# A nanobody at the C-terminal end of shikimate kinase

The surface this nanobody covers is formed mainly by the target's C-terminal helix and the strand before it. The target is shikimate kinase from an unclassified Flavobacterium. Structures and outcomes here are computed rather than measured, so read every effect on binding as a prediction.

Target sequence: MKKIVLLGYMGCGKSTIAKSLSQKKQIPFIDLDEYIEEKAKLSVKAIFEQLGEIKFRKMEHEAFVELLQLNQSIIIGLGGGTPCYANNHELLKGENVEAIYLKASIATLFSRLSPNKSKRPLIAHMNDEQMKEFIAMHLFERSYFYNQATYVVSVDERTIEQTVVDIEAVLA

Starting nanobody: EVQLVESGGGLVQTGDSLRLSCAASGSISSIDVTAWFRQAPGKQRELVARVLSDGSTEYADFAKVRFTISRDTAKQTVYLQMSSLRPEDTAVYYCAVRYSAYPYWGQGTQVTVSS

Modelled complex:
């Protein structure tokens, strides 16, 4: 029972890639944040605001472990922060886990995040230069955790279909 | 840093055989997963066959009977023996390898099967 785990910085295209991979391989896709929201009956934002970050990260870890233990093959899409907390990066190396870091350049991330920055509180009020600098610093802080993934696939200058083919090339 | 060179493609007739080769060069210590993909005009690139790190092989359904993948680890070369070729096998064939966690691709070799 193979667990394909997709991770990467916000704006890397993880959900769209995961859905396309799911259709091509006929393996169900589960978004971890959506899974948490279904169980809690609260949005991730509401969980942070009402219960706090520590509680959210505990819920996130428990949900990730639960999905990794399902008796079926699944594709799991992680939130951008998931690998960085609660030693979740160690779960990426588990038996039958194929973790793929969807790697995007700062330029790619900026271009994908800029049109909808108002929906992301961390960047909503930044100008272009502030936003690029924030992405660079934030990605640098997270890079250790993302690089704990088993495989790396670039999303730069790739269609969704091309990215899915690259994923297939690295899977066992 | 890894270069893959496919060879052996060409124009053949229905029923013919071809052997494709993919030689890896550059700064490689080892290659653990090797594969052939193909892309016909207007279609998505699809897996044909792969050799896994343990030496076992996997084939797409259309390839199971007519194609054989093999690997010469000493030469860092992977082969695709294609027999009983059909017009629907017409495609660009791509070699792919997994090295240091990343996928690497060749530029492809054209196989054209006429009726």
């Amino acid at each position: 029972m193979k667990k394909i785990v997709l991770l990467g910085y916000m704006g890397c295209g993880k959900s769209t890639i995961a859905k396309s991979l799911s259709q091509k391989k006929q393996i169900p896709f589960i978004d971890l944040d959506e899974y948490i929201e279904e169980k809690a009956k609260l949005s991730v934002k509401a969980i942070f605001e009402q219960l706090g970050e520590i509680k959210f990260r505990k819920m996130e870890h428990e949900a990730f472990v639960e999905l990794l233990q399902l008796n079926q093959s699944i594709i799991i899409g992680l939130g951008g922060g998931t690998p960085c907390y609660a030693n979740n990066h160690e779960l990426l190396k588990g038996e039958n886990v194929e973790a793929i870091y969807l790697k995007a350049s700062i330029a790619t991330l900026f271009s994908r995040l800029s049109p909808n920055k108002s929906k992301r509180p961390l960047i909503a009020h930044m100008n272009d230069e502030q936003m690029k600098e924030f992405i660079a610093m934030h990605l640098f802080e997270r890079s250790y955790f993302y690089n704990q993934a088993t495989y790396v696939v670039s999303v730069d200058e790739r269609t969704i279909e091309q990215t899915v083919v690259d994923i297939e090339a690295v899977l066992a | 840093e890894v270069q893959l060179v496919e060879s052996g493609g060409g124009l053949v007739q229905t029923g013919d055989s071809l052997r494709l080769s993919c030689a890896a060069s550059g700064s490689i210590s080892s290659i653990d997963v090797t594969a052939w993909f193909r892309q016909a005009p207007g279609k998505q690139r699809e897996l044909v066959a792969r050799v896994l790190s343990d030496g076992s092989t996997e084939y797409a359904d259309f390839a199971k009977v007519r194609f054989t993948i093999s690997r010469d680890t000493a030469k860092q070369t992977v082969y695709l023996q294609m027999s009983s070729l059909r017009p629907e096998d017409t495609a660009v064939y791509y070699c792919a390898v997994r090295y240091s966690a990343y996928p690497y691709w060749g530029q492809g070799t054209q196989v054209t099967v006429s009726s």

Numbering runs sequentially along each chain, not by an antibody scheme. The nanobody's framework residues Phe37, Arg45 and Trp105 lie against the helix, around target Val165 and Ala169. Its CDR2 loop meets the helix's end, while CDR3 spans helix and strand. This design is the current lead until a mutant improves on it.

## CDR3 along the strand

What happens when CDR3 takes Arg98Leu, Ala101Trp, Tyr102Leu and Pro103Trp together?

Result: Computed binding goes down, and the model cannot place the mutant reliably. In the current lead, Arg98 hydrogen-bonds to target Tyr151 and the Val170 backbone, Ala101 pairs backbones with Val152, Tyr102 rests on Val152, and Pro103 lies against Asp166 and Val170. Leucine cannot make arginine's side-chain bonds, and the tryptophans may crowd the loop, but no single mutation can be blamed.

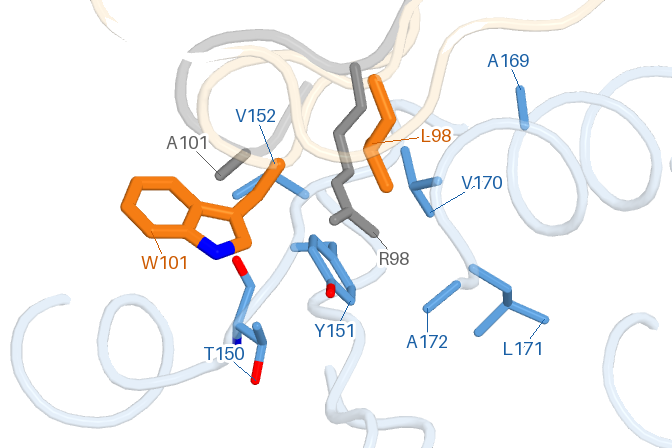
Ala101Trp and Arg98Leu overlaid on the earlier pose near target Tyr151, Val152 and Val170, with old side chains gray, new ones orange and target residues blue. Throughout, dashed lines are the polar contacts of just the one model drawn; the discussion ignores those that don't recur across predictions.

What does Ala101Arg do on its own?

Result: It is strongly favored by the calculation and becomes the current lead. Arg101 keeps alanine's backbone hydrogen bond with target Val152, packs against that residue, and adds hydrogen bonds to the backbones of Asn147, Ala149 and Thr150. The gain probably comes from a long, flexible donor reaching carbonyl oxygens that alanine cannot.

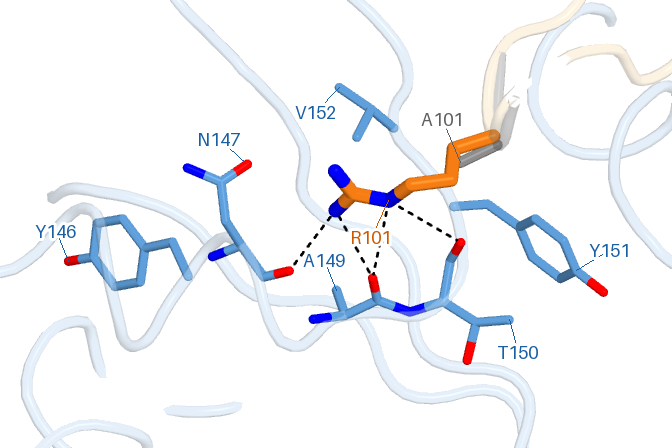
Ala101Arg beside target Asn147, Ala149, Thr150 and Val152.

## CDR2 and CDR3 across the site

How do Arg50Pro and Leu52Trp in CDR2 fare alongside Arg101Asn and Pro103Leu?

Result: Computed binding falls sharply, and the nanobody adopts a different pose. Arg50 had hydrogen-bonded to the backbones of target Glu168 and Leu171, whereas Pro50 has no lasting contact. Trp52 lands on target Ile106, Leu139, Phe140 and Ser143, Asn101 on Tyr144 and Phe145, and Leu103 on Phe140. These largely hydrophobic contacts apparently do not make up for the lost ones.

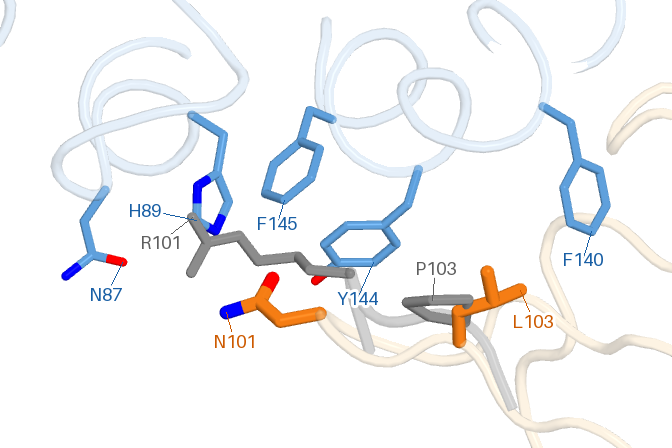
Arg101Asn and Pro103Leu near target Phe140, Tyr144 and Phe145, with the earlier binder overlaid on the new pose.

What if Arg101Gly removes that CDR3 side chain entirely?

Result: The mutation is expected to reduce affinity greatly. Gly101 still pairs with the backbone of target Val152, but the bonds to Asn147, Ala149 and Thr150 disappear, as does the packing on Val152. This supports the inference that arginine's side chain produced the earlier gain.

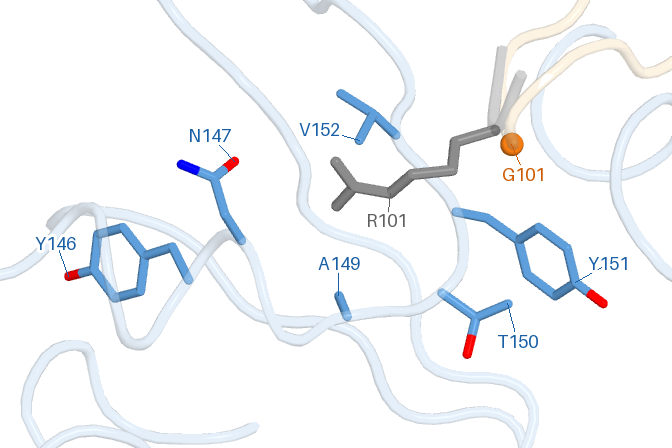
Arg101Gly beside target Asn147, Ala149, Thr150 and Val152.

How does Arg50Tyr behave in CDR2?

Result: The calculation strongly disfavors it and finds no dependable pose. Arg50 sits near the like-charged target Lys25, but it also rests on Ala172 and bonds to backbone at the helix's end. Exposed carbonyls there suit a positive hydrogen-bond donor, a role that a rigid, neutral ring probably fills poorly.

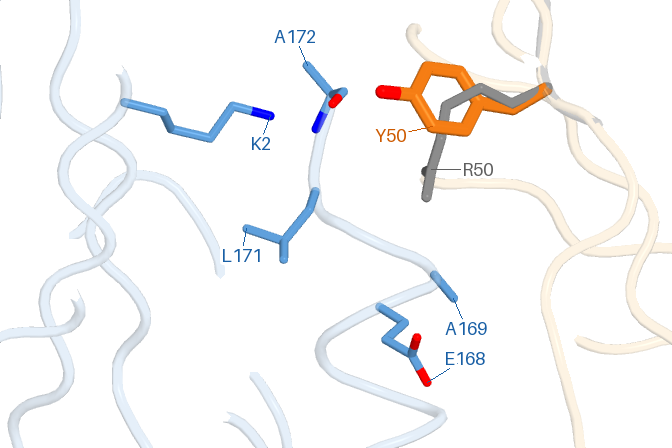
Arg50Tyr overlaid on the earlier pose near target Glu168, Leu171 and Ala172.

What follows from combining Arg50Asn, Leu52Asp, Arg98Lys and Arg101Met?

Result: Computed binding drops steeply, with the placement left uncertain. Each replaced arginine had bonded to target backbone. Asparagine is shorter, lysine has fewer donor groups, and methionine's side chain has none. Asp52 also puts a negative charge where leucine only brushed target Ala172. Any of these could contribute.

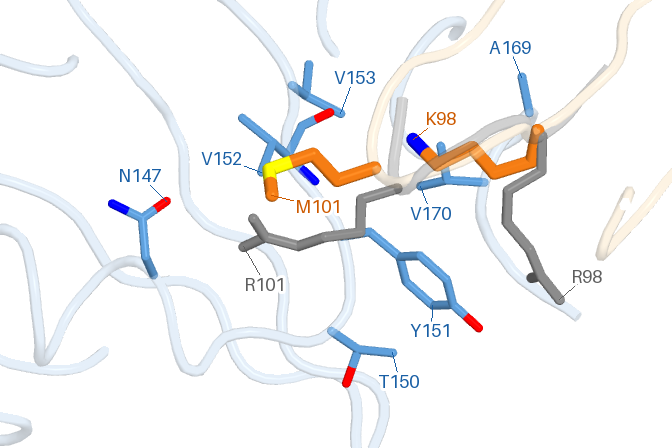
Arg101Met and Arg98Lys overlaid on the earlier pose near target Thr150, Tyr151 and Val170.

## The loop beside target Val152

What is the effect of Tyr102Asp in CDR3?

Result: A large loss of affinity is predicted. Tyrosine packed against target Val152, while aspartate only grazes Val152 and Val170. Neighboring Arg101 gains contact with target Tyr151 but loses its bond to Thr150. A short, charged side chain seems a poor cover for this nonpolar spot.

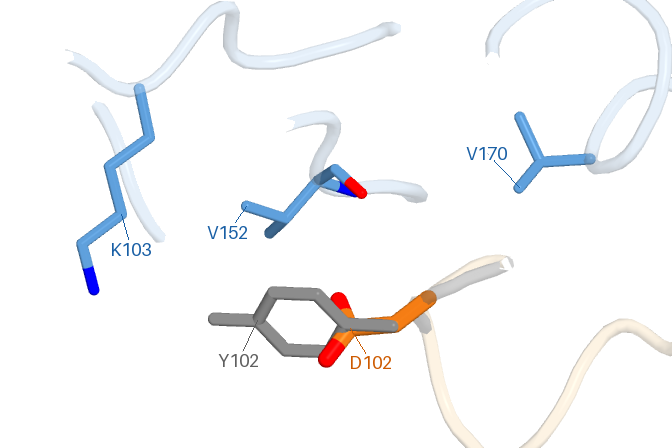
Tyr102Asp near target Lys103, Val152 and Val170.

What about Ile28Thr in CDR1, Leu52Lys, Arg101Gly and Tyr102Arg together?

Result: Computed binding goes up, and the current lead now carries all four mutations. Position 28 has no steady contact before or after, and Lys52 skims target Ala172 as leucine did. Gly101 retains only the backbone bond with Val152. Arg102 packs on Val152, despite lying near the positive target Lys103, and framework Gln44 now touches target Lys24.

These contacts do not explain the gain. Arg101Gly alone was strongly disfavored, so its companions matter, but none can be credited separately.

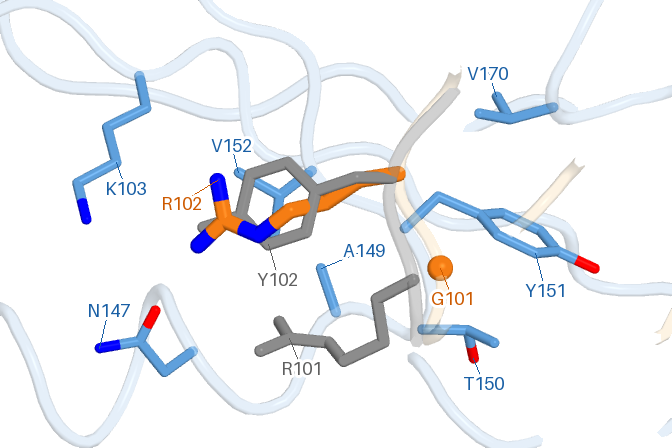
Arg101Gly and Tyr102Arg near target Lys103, Thr150 and Val152.

In this new setting, how does Gly101Tyr fare?

Result: It is heavily disfavored by the calculation. The backbone bond with target Val152 remains, and the ring adds packing on Thr150 and Tyr151, so the contacts offer no clear cause. Since arginine was accommodated here earlier, a rigid ring may be the difficulty rather than size alone.

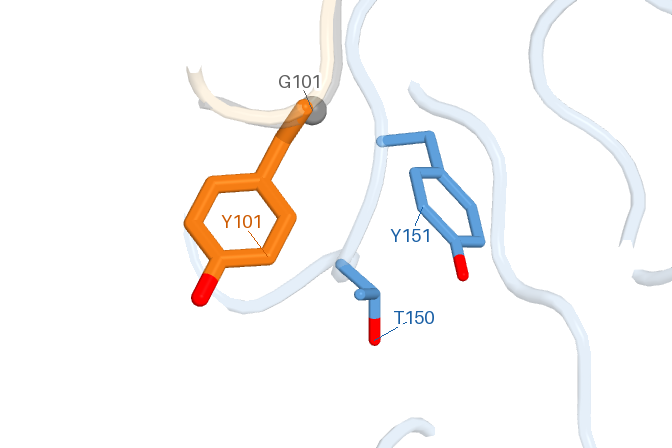
Gly101Tyr beside target Thr150 and Tyr151.

What happens with Val33Gln in CDR1 plus Gly101Val, Arg102His and Pro103His?

Result: Predicted affinity falls a long way, and no trustworthy pose emerges. In the current lead, Val33 touches target Ala172, Arg102 covers Val152, and Pro103 nestles against Val153, Asp166 and Val170. Polar replacements for valine and proline may suit these mostly nonpolar spots poorly, and branched Val101 may hinder backbone pairing.

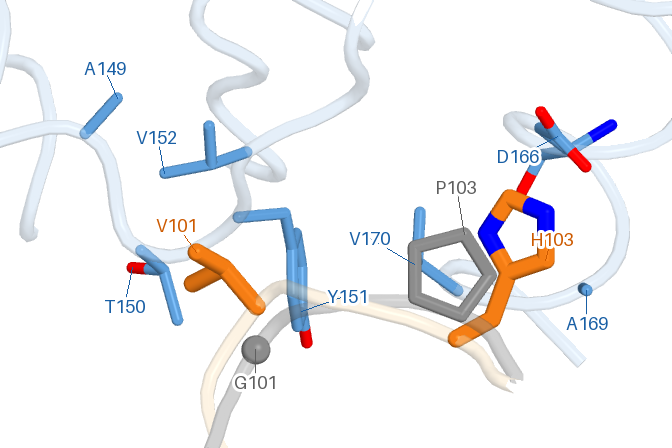
Pro103His and Gly101Val overlaid on the earlier pose near target Val152, Asp166 and Val170.

## Around target Tyr151 and the helix's end

Where do Lys52Tyr, Arg98Gln, Gly101Leu and Arg102Lys take the design?

Result: The mutant is expected to bind much more weakly, and its position is unresolved. Lys52 had little contact to lose, and Lys102 preserves the charge beside target Val152. Glutamine may be too short to bridge target Tyr151 and Val170 as Arg98 does, though the added bulk at 101 could also matter.

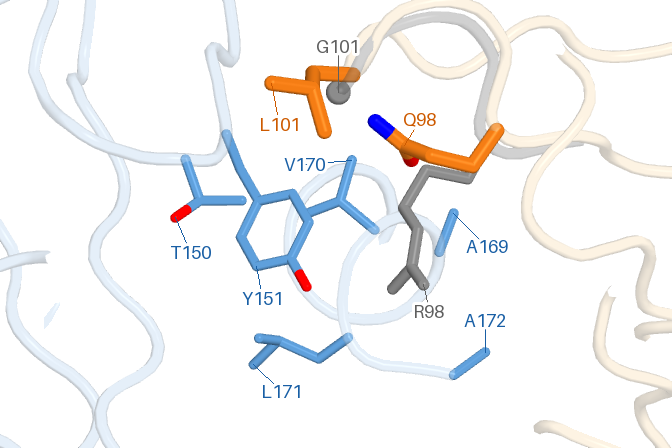
Arg98Gln and Gly101Leu overlaid on the earlier pose near target Thr150, Tyr151 and Val170.

How does the calculation treat Arg50Leu with CDR3's Ala96Gly, Arg98Ser and Arg102Trp?

Result: It strongly disfavors them, giving no reliable pose. In the current lead, Arg50 simply packs on target Ala172, and Ala96 just brushes Ala169. Serine lacks Arg98's reach toward Tyr151 and Val170, and a larger ring on Val152, if it fits at all, does not rescue the combination.

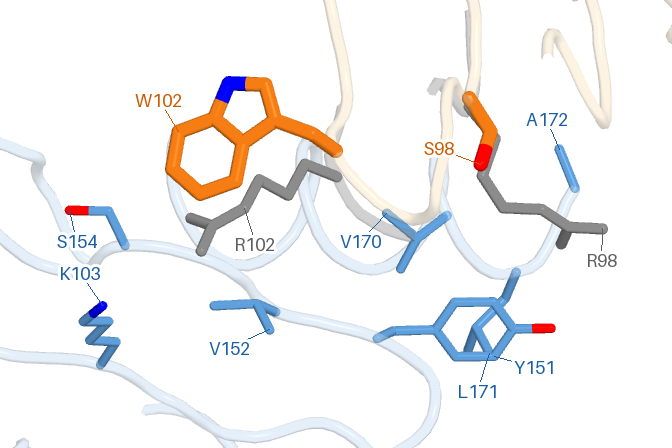
Arg98Ser and Arg102Trp overlaid on the earlier pose near target Tyr151, Val152 and Val170.

What if the same positions take Arg50Ser, Ala96Gly, Arg98Ile and Arg102Gly?

Result: Computed binding goes far down, again without a settled pose. Isoleucine cannot make Arg98's side-chain hydrogen bonds, Gly102 has no side chain to cover target Val152, and Ser50 offers less to Ala172. The extra glycines may also loosen CDR3, but these effects cannot be separated.

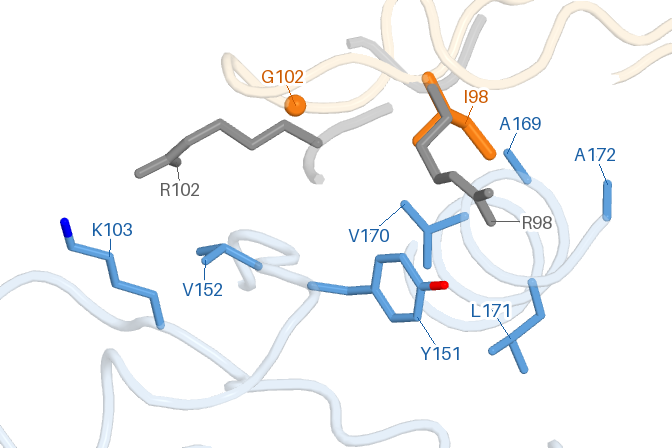
Arg98Ile and Arg102Gly overlaid on the earlier pose near target Tyr151, Val152 and Val170.

## Against the helix face

What does Ala35Pro do at the end of CDR1?

Result: It is expected to reduce affinity markedly. A glancing contact with target Ala172 becomes one with Ala169. Nanobody Arg50 gains a bond to the target Leu171 backbone, while Gln44 loses touch with Lys24. These small shifts hardly explain the loss; proline, lacking a backbone NH, may disturb the nanobody's own strand.

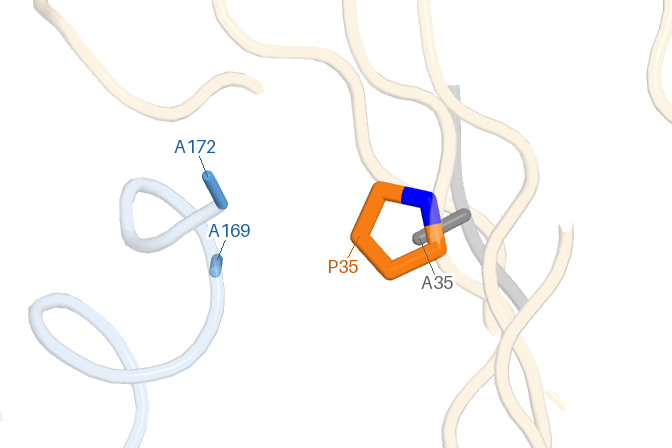
Ala35Pro near target Ala169 and Ala172.

How does Pro103Asp fare in CDR3?

Result: Computed binding declines sharply, and the model cannot dock the mutant with confidence. Proline fits against target Val153, Asp166 and Val170 and restrains the loop. Aspartate would bring negative charge next to Asp166 and between valines, which plausibly accounts for the loss.

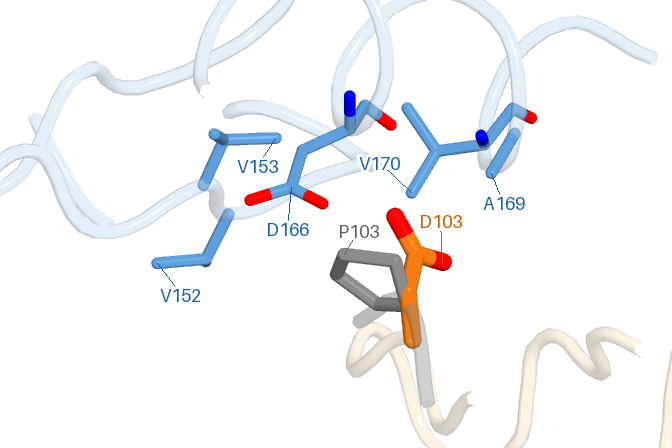
Pro103Asp overlaid on the earlier pose near target Val153, Asp166 and Val170.

What comes of Arg50Lys, Arg98Gln, Gly101Arg and Pro103Trp together?

Result: The combination is strongly disfavored by the calculation and has no clear pose. Arginine at 101 helped earlier, but here it accompanies a changed contact with target Ala172, a shorter side chain facing Tyr151, and a bulky ring in proline's place by Val170. Its own effect is unknown.

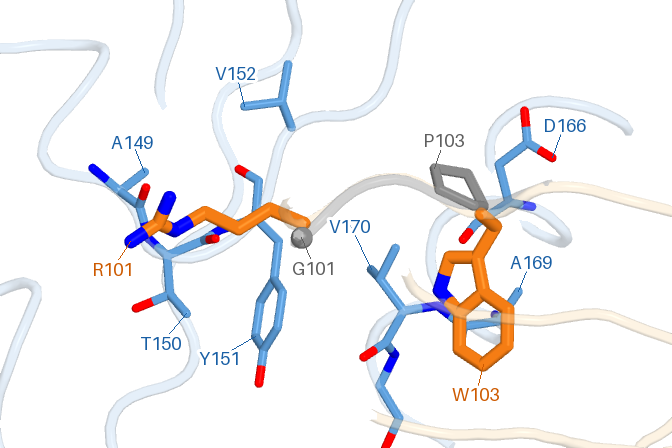
Pro103Trp and Gly101Arg overlaid on the earlier pose near target Thr150, Asp166 and Val170.

## What this target wants from a binder

The best design overall carries Ile28Thr, Leu52Lys, Ala101Gly and Tyr102Arg relative to the start. It has a confidently modeled interface and much better predicted binding.

Final nanobody: EVQLVESGGGLVQTGDSLRLSCAASGSTSSIDVTAWFRQAPGKQRELVARVKSDGSTEYADFAKVRFTISRDTAKQTVYLQMSSLRPEDTAVYYCAVRYSGRPYWGQGTQVTVSS

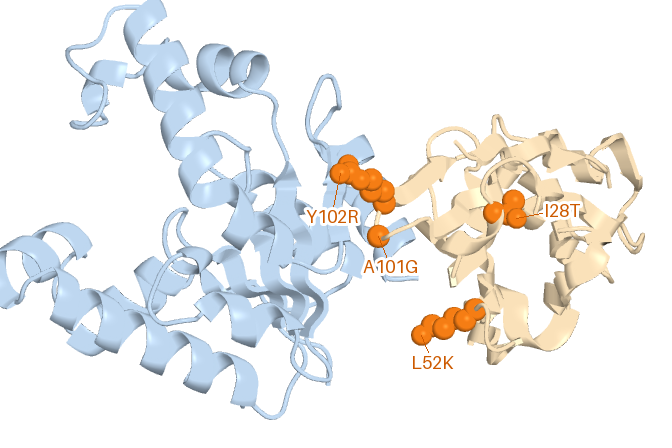
The final complex, with the target pale blue, the nanobody pale orange and side chains that differ from the start as orange spheres.

The predictions favor a binder that grips helix and strand together. Nanobody Phe37, Arg45 and Trp105 cover the helix, with Trp105 hydrogen-bonding to target Asp166, though these positions were never varied. Single mutations support keeping arginine at 50 by the helix's end, compact, nonpolar proline at 103, and alanine at 35. Arg98, bridging target Tyr151 and Val170, also looks worth keeping, although it was only changed in combinations.

Along the strand, the predictions favor backbone pairing between position 101 and target Val152, with a side chain at 102 long enough to cover that valine. Arg101 with Tyr102 does well, and Gly101 with Arg102 does better when accompanied by Thr28 and Lys52. The calculations advise against aspartate at 102 or 103, tyrosine at 50 or 101, proline at 35, and assuming that a mutation behaves the same way in every setting.